The binder covered a mostly helical face of a DUF3303 domain-containing protein from Paenibacillus, along with an adjoining strand. This surface mixed hydrophobic patches with acidic side chains on the helices and lysines on the strand.

Target sequence: MERFLYTLDFYIMPSKRSQFEKNFEKIMEAHHNHDKGLGHRLTLYRTFVGGDDVLSLSIPMESLGDMDLWMHTPEIVIEYFGEEMGIRILNDYSAAMKVWKSKITKRYEFNTAI

Starting binder, an 80-residue minibinder: GYTEDEVKAQPKQRFGMDPDDYNSTFTKKTTGNTTVYKWTVEVDDPDEPKPTKLDLVLKVIRSKSGKVFNWLARGPASDN

Structure prediction before any mutation:
């Protein structure tokens, strides 16, 4: 069972949703090529009811060391697509968002009766 | 395009950190087209006897055509 949850909330400009999705998919393709098991360790959610309208990427982690992969996203993208295309993908992805926010939450254990 | 002073202000501006807690950990390294600015900060964890160390990293990447991409991330401490 994971001890931490790394969450990234993407605040996508409505007029640029297709641009975001297209470039985000390419970023995830590069990550998948780098780490073939990645898809089993992350989940995407969209706001359905309540709160901010975001796309949320949720990454359960057994340790903080698992974050190292996500510190190297630009290098992974550039290695896979080449420098010029990789930087274009990263910039077009970033330009499609108003902002993004991240947090790391640690599992909290209550002594709670069922 | 940040000056070095603007870079050193990023942990306070982005995460509300106290400069007195992070200024002494600042490093800068340029390798090829990438400049990496890094700080190591401590985060209190009530479940652990010692604070947890995290790196804050700002990467500035410049293409041959002159395009610039800035990447800010938090992650595990990278040493030692």

All structures and binding effects here were computed estimates, and experiments would be needed to confirm them. Each candidate was built from and compared with the reference, the best design up to that point. Changes were always made in the binder.

## Candidate 1: F69->N

F69, on the binder's fourth strand, rested against target P74, L90 and N91. With asparagine there, predicted affinity was about the same, and the reference stayed. N69 made no steady contact, and the binder shifted, moving its W71 off target T73 and P74. New contacts from binder R14 and F15 to target S102, and from binder S63 to target E83, may have offset the losses.

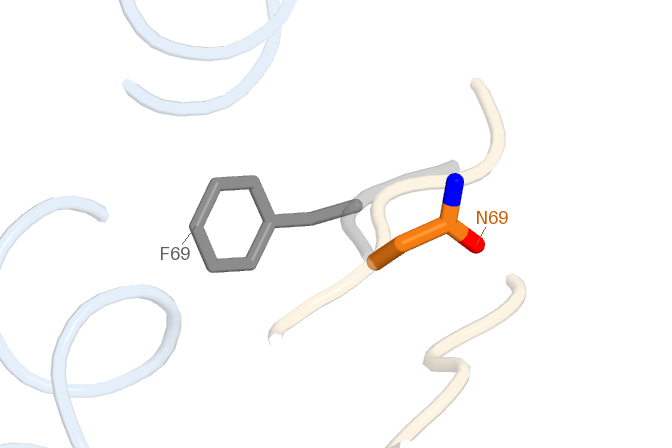
F69->N with the old binder laid onto the new pose, the old side chain gray and the new one orange; target residues, blue in the close-ups, are too distant to be drawn here. Each close-up shows one of several predicted models, with close polar atoms joined by dashes; a bond that most other predictions lack is treated as absent in the text.

## Candidate 2: N33->S

Loop residue N33 hydrogen-bonded to target E83. Computed binding held level with serine, and the change was not kept. The shorter side chain only grazed E83, which suggested that this hydrogen bond contributed little.

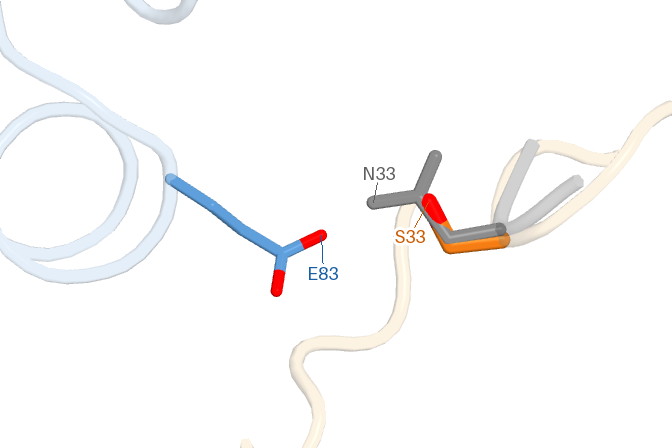
N33->S beside target E83.

## Candidate 3: E48->Y and K59->E

Loop residue E48 lay just within reach of target K106. K59, on the third strand, formed a salt bridge with target E75 and hydrogen bonds to H72 and the M71 backbone. The pair was predicted to bind far worse and was dropped. No reliable pose emerged. Placing a negative charge opposite E75 was a plausible cause, though the tyrosine's part could not be separated.

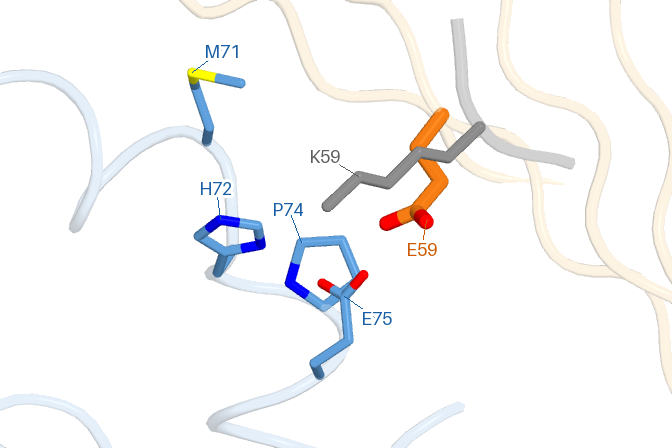
K59->E with target M71, H72, P74 and E75.

## Candidate 4: S63->K

S63, on the third strand, sat against target I87. The lysine candidate underperformed in silico and was set aside. K63 still touched I87 but formed no salt bridge with nearby target E83 or E84. Binder I61 lost target P74 and binder P76 lost target L64, while binder F15 and W71 gained hydrophobic contacts. The long side chain may have unsettled the fit.

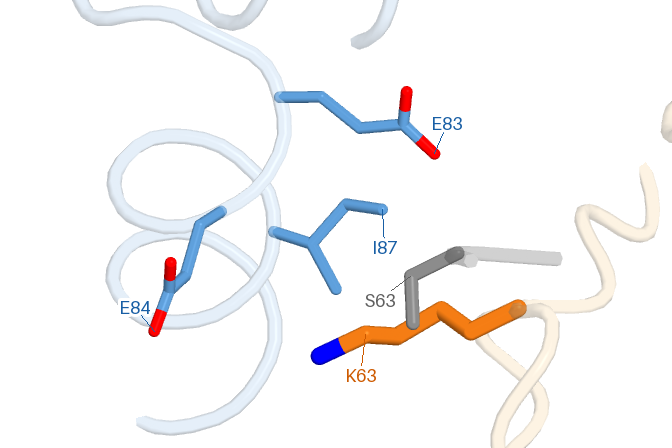
S63->K with target E83, E84 and I87.

## Candidate 5: S63->T

The same serine, lying against target I87, became threonine. The score put this candidate about even with the reference, which stood. T63 touched both I87 and E83 of the target, while binder P76 lost target L64. A small side chain seemed easier to accommodate here than lysine.

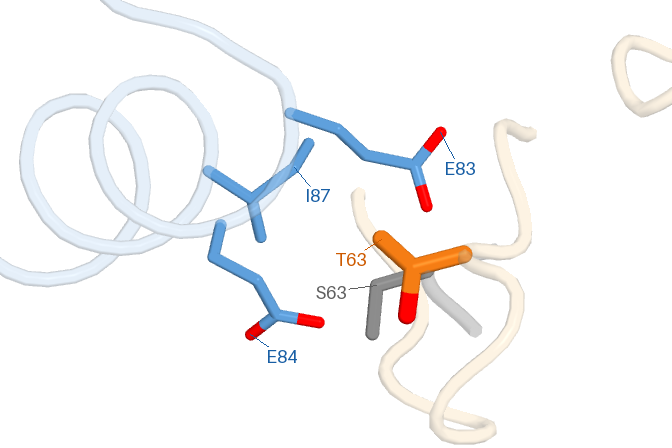
S63->T with target E83, E84 and I87.

## Candidate 6: R14->H

R14, in the binder's first helix, had no steady target contact. Predicted affinity was higher with histidine, and this became the reference. H14 lay against target W100, hydrogen-bonded to that residue and its backbone, and paired backbone to backbone with target S102. Binder F15 also reached W100, and the binder's V68 backbone bonded to target N91. A compact ring able to both pack and hydrogen-bond probably anchored the helix to the target strand better than flexible arginine had.

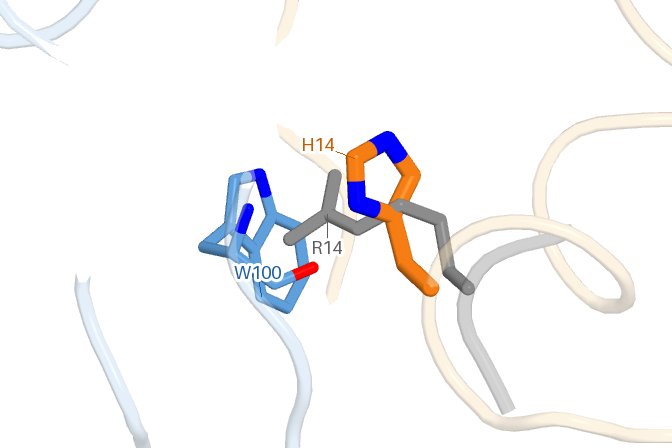
R14->H beside target W100, with the old binder laid onto the new pose.

## Candidate 7: K29->T and S78->K

Neither K29, on the first strand, nor S78, in the terminal loop, touched the target steadily. Computed binding went up, and both changes were carried forward. T29 stayed out of contact, whereas K78 formed a salt bridge with target D68. That bridge was the visible difference, but the gain could not be assigned to either change alone.

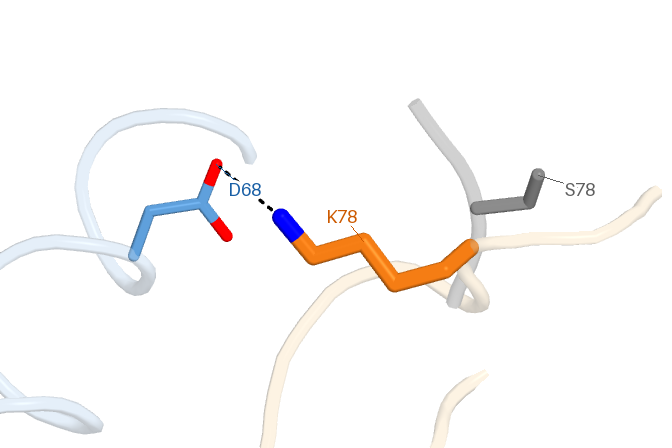
S78->K beside target D68.

## Candidate 8: F69->L

F69 lay against target P74, L90 and N91. Its leucine replacement outperformed the reference in silico and was adopted. L69 nestled among target P74, I87 and L90. Binder W71 gained target Y93 but lost a hydrogen bond to the target's W70 backbone, and binder D45 packed less closely with target K106. Since asparagine had matched phenylalanine, the ring seemed dispensable, and branched leucine probably fitted this hydrophobic patch better than either.

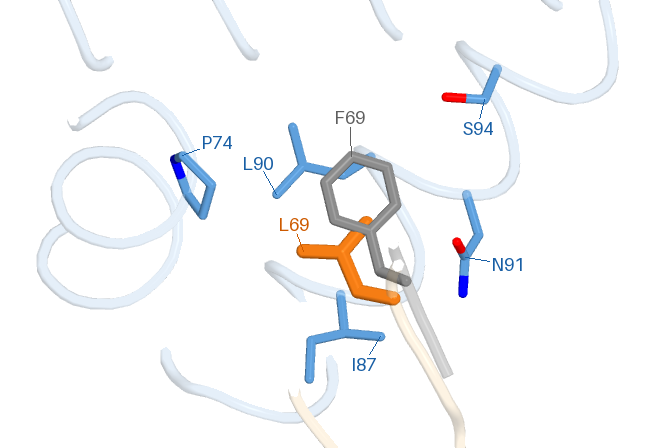
F69->L with target P74, I87, L90, N91 and S94.

## Candidate 9: K78->N

K78 held the salt bridge to target D68. With asparagine, the binder was predicted to bind about as well, and lysine was retained. N78 had no steady contact. The bridge therefore seemed to be worth little, which weakened it as an explanation for candidate 7.

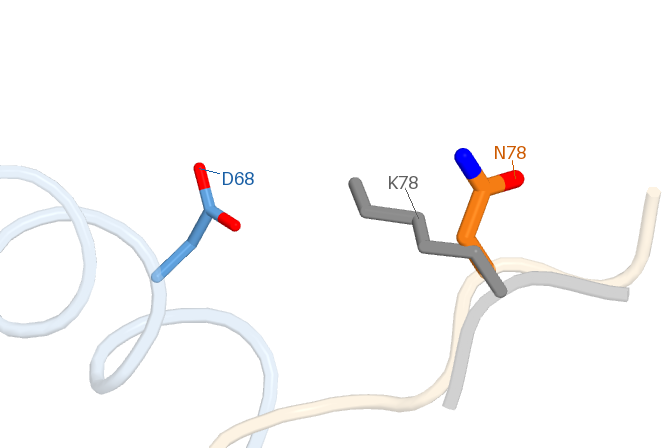
K78->N beside target D68.

## Candidate 10: K64->P and W71->F

The backbone of loop residue K64 hydrogen-bonded to target E83 and E84. W71, on the fourth strand, covered target T73, P74, L90 and Y93. Predicted affinity was much lower, and neither change was kept. The binder shifted, leaving P64 only brushing E83 and F71 against target W100, while binder H14 lost a hydrogen bond to W100. Proline has no backbone NH to donate, and phenylalanine covers less surface than tryptophan, so either could have been responsible.

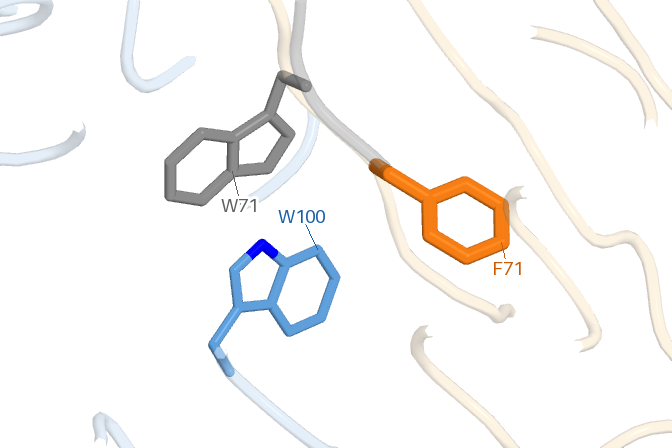
W71->F beside target W100, with the old binder laid onto the new pose.

## Candidate 11: R74->I

R74, on the fourth strand, hydrogen-bonded to target S102 and its backbone and leaned against I104. The isoleucine candidate was superior by the score and became the reference. I74 kept only the I104 contact, while binder D45 and K59 settled against target K106 and E75, respectively. A hydrophobic, strand-favoring residue probably suited I104 well enough to outweigh the lost hydrogen bonds.

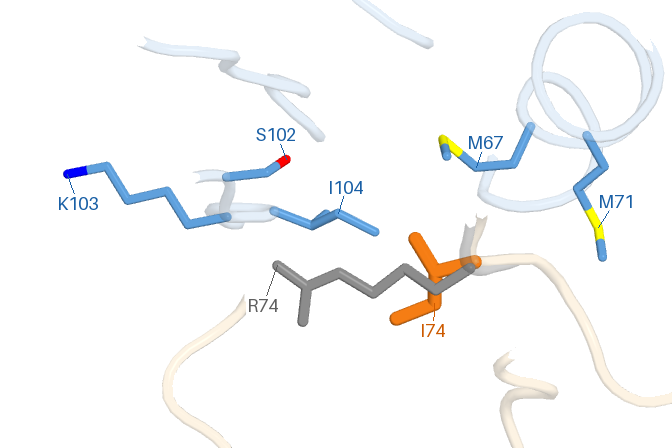
R74->I with target M67, M71, S102, K103 and I104.

## Candidate 12: I61->E

I61, on the third strand, rested against target I78. Computed binding went down sharply with glutamate, so isoleucine stayed. E61 brought a negative charge close to target E83. Binder N33 lost its bond to E83, and binder K59 lost its bond to the target's M71 backbone and its packing with E75. Charge repulsion and the loss of a hydrophobic contact were the likely causes.

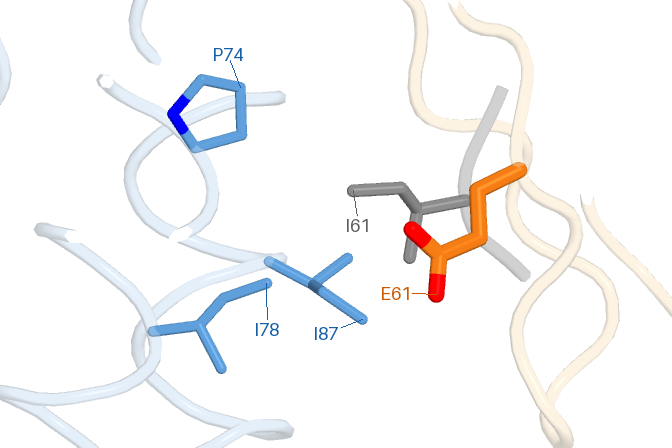
I61->E with target P74, I78 and I87.

## Candidate 13: H14->Y and N33->K

H14 packed with target W100 and hydrogen-bonded to W100 and S102, while N33 bonded to target E83. This candidate was far inferior by the score and was discarded. Y14 kept the packing without the hydrogen bonds, K33 found no steady partner, and the binder's Q13 backbone let go of target K101. Because serine had been tolerated at position 33, suspicion fell more on tyrosine, although lysine was not tested alone.

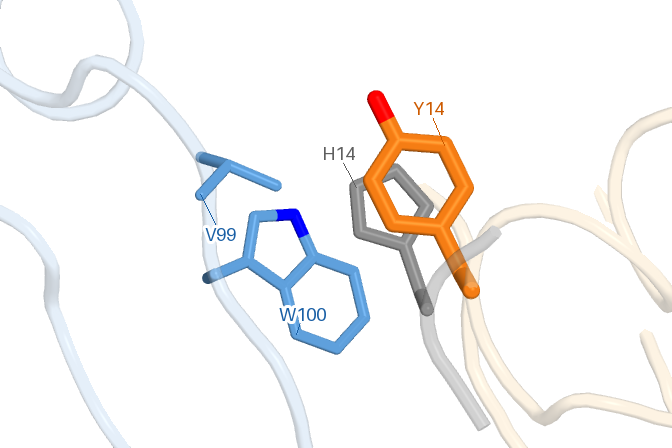
H14->Y with target V99 and W100.

## Candidate 14: H14->Q and K59->I

H14 engaged target W100 and S102, and K59 held target E75 and the M71 backbone. Changing both made the binder underperform by a wide margin in silico, and the reference stood. Q14 touched W100 without hydrogen-bonding, and I59 scarcely reached M71. Binder Q13 and F15 also lost target K101 and W100, respectively. Polar contacts had disappeared at both changed sites, and either loss might explain the drop.

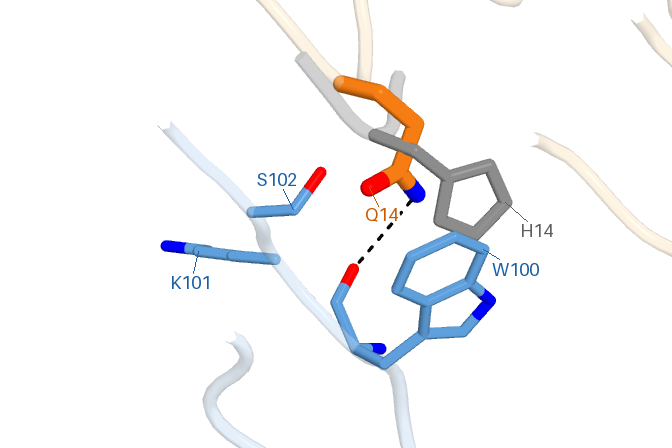
H14->Q with target W100, K101 and S102.

## Candidate 15: D55->E and K78->E

D55, on the third strand, skimmed target M71, and K78 paired with target D68. Predicted affinity was essentially unchanged, and the pair was not adopted. E55 remained marginal, E78 made no steady contact, and binder I61 lost target I78. Tolerance of a reversed charge again suggested that position 78 mattered little.

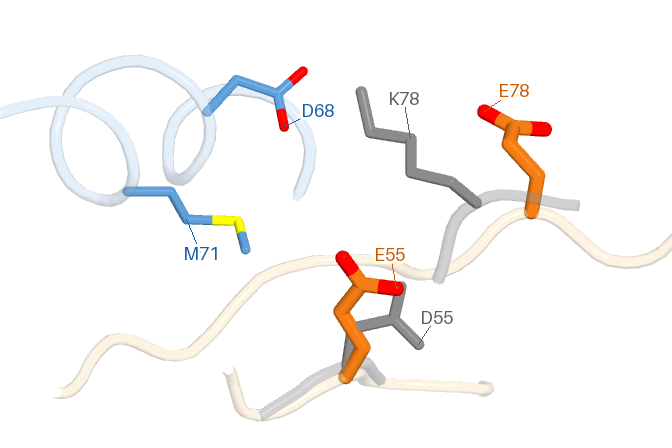
D55->E and K78->E with target D68 and M71.

## Candidate 16: D45->N

Loop residue D45 lay against target K106 and formed a salt bridge with it. The asparagine version was predicted to bind much worse and was not kept. N45 retained only a hydrogen bond to K106, and binder Q13, H14 and F15 lost contacts with target K101 and W100. Since asparagine is nearly the same size as aspartate, the missing charge was the likely cause.

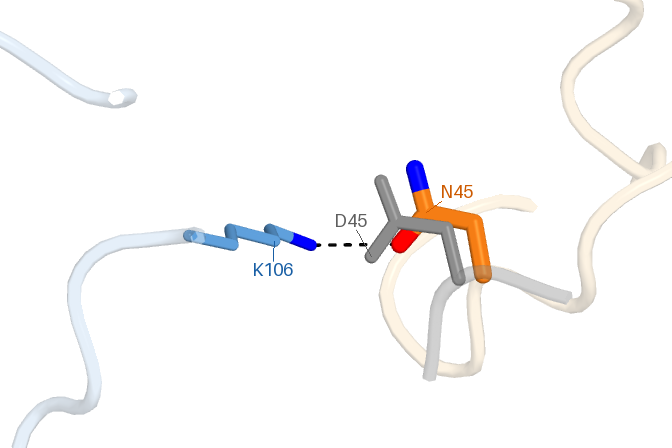
D45->N beside target K106.

## Candidate 17: F15->R

F15, in the first helix, lay against target W100 and S102. Computed binding hardly moved with arginine, and phenylalanine stayed. R15 still leaned on W100 and hydrogen-bonded to S102, so its long side chain apparently stood in for the ring.

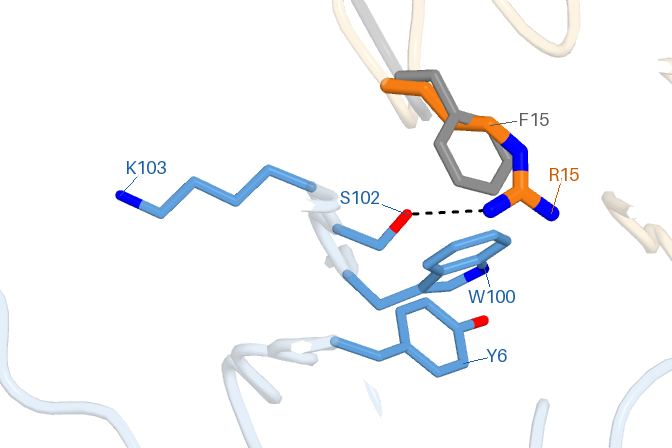
F15->R with target Y6, W100, S102 and K103.

## Candidate 18: D47->L

Loop residue D47 also formed a salt bridge with target K106. With leucine, predicted affinity was far lower, and the change was dropped. L47 made no steady contact, and binder Q13 lost its backbone bond to target K101. Binder E48 took up a salt bridge with K106, but this seemed a poor substitute for the aspartate.

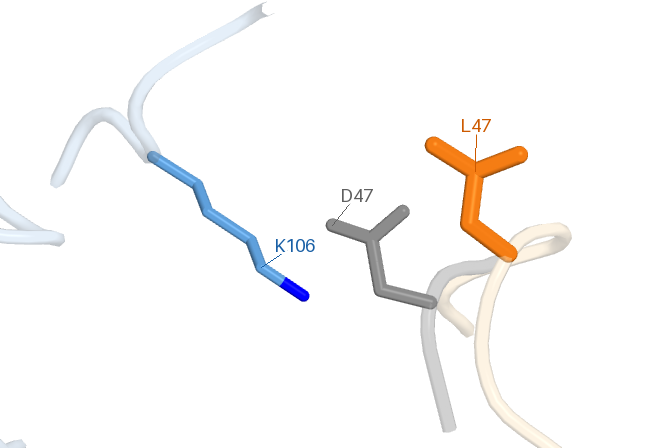
D47->L beside target K106.

## The final design

Candidate 11 was the best overall, carrying R14->H, K29->T, F69->L, R74->I and S78->K. It was predicted to bind far better than the start, with a confidently modelled interface.

Final sequence: GYTEDEVKAQPKQHFGMDPDDYNSTFTKTTTGNTTVYKWTVEVDDPDEPKPTKLDLVLKVIRSKSGKVLNWLAIGPAKDN

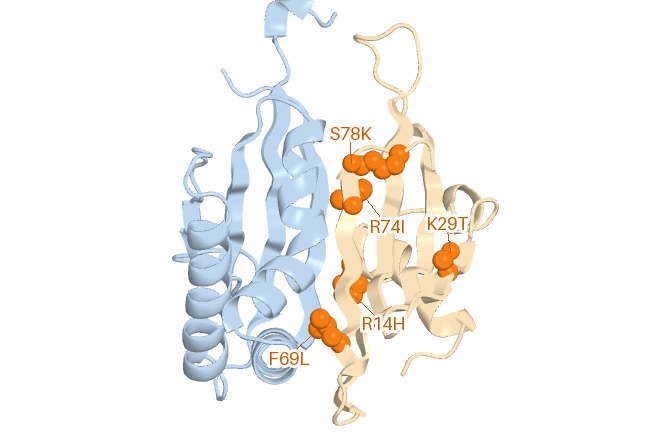
The whole final complex, with the target pale blue, the binder pale orange and the side chains that differ from the start as orange spheres.

## What this target wanted

Along the target strand, the predictions favored histidine at binder position 14, packing and hydrogen-bonding with W100, and isoleucine at 74 against I104. Aspartates at both 45 and 47 were favored opposite target K106.

On the target helices, they favored hydrophobic side chains: leucine at binder position 69 among P74, I87 and L90, and isoleucine at 61 against I78. Binder K59 facing target E75, binder W71 over the hydrophobic patch and a backbone NH at 64 also looked worth keeping, although these were only altered in paired changes.

Binder positions 15, 33, 55 and 78 tolerated some substitution, and 63 accepted serine or threonine. The predictions argued against lysine at 63, against acids at 61 and probably 59 near the target's glutamates, and against removing either negative charge beside target K106.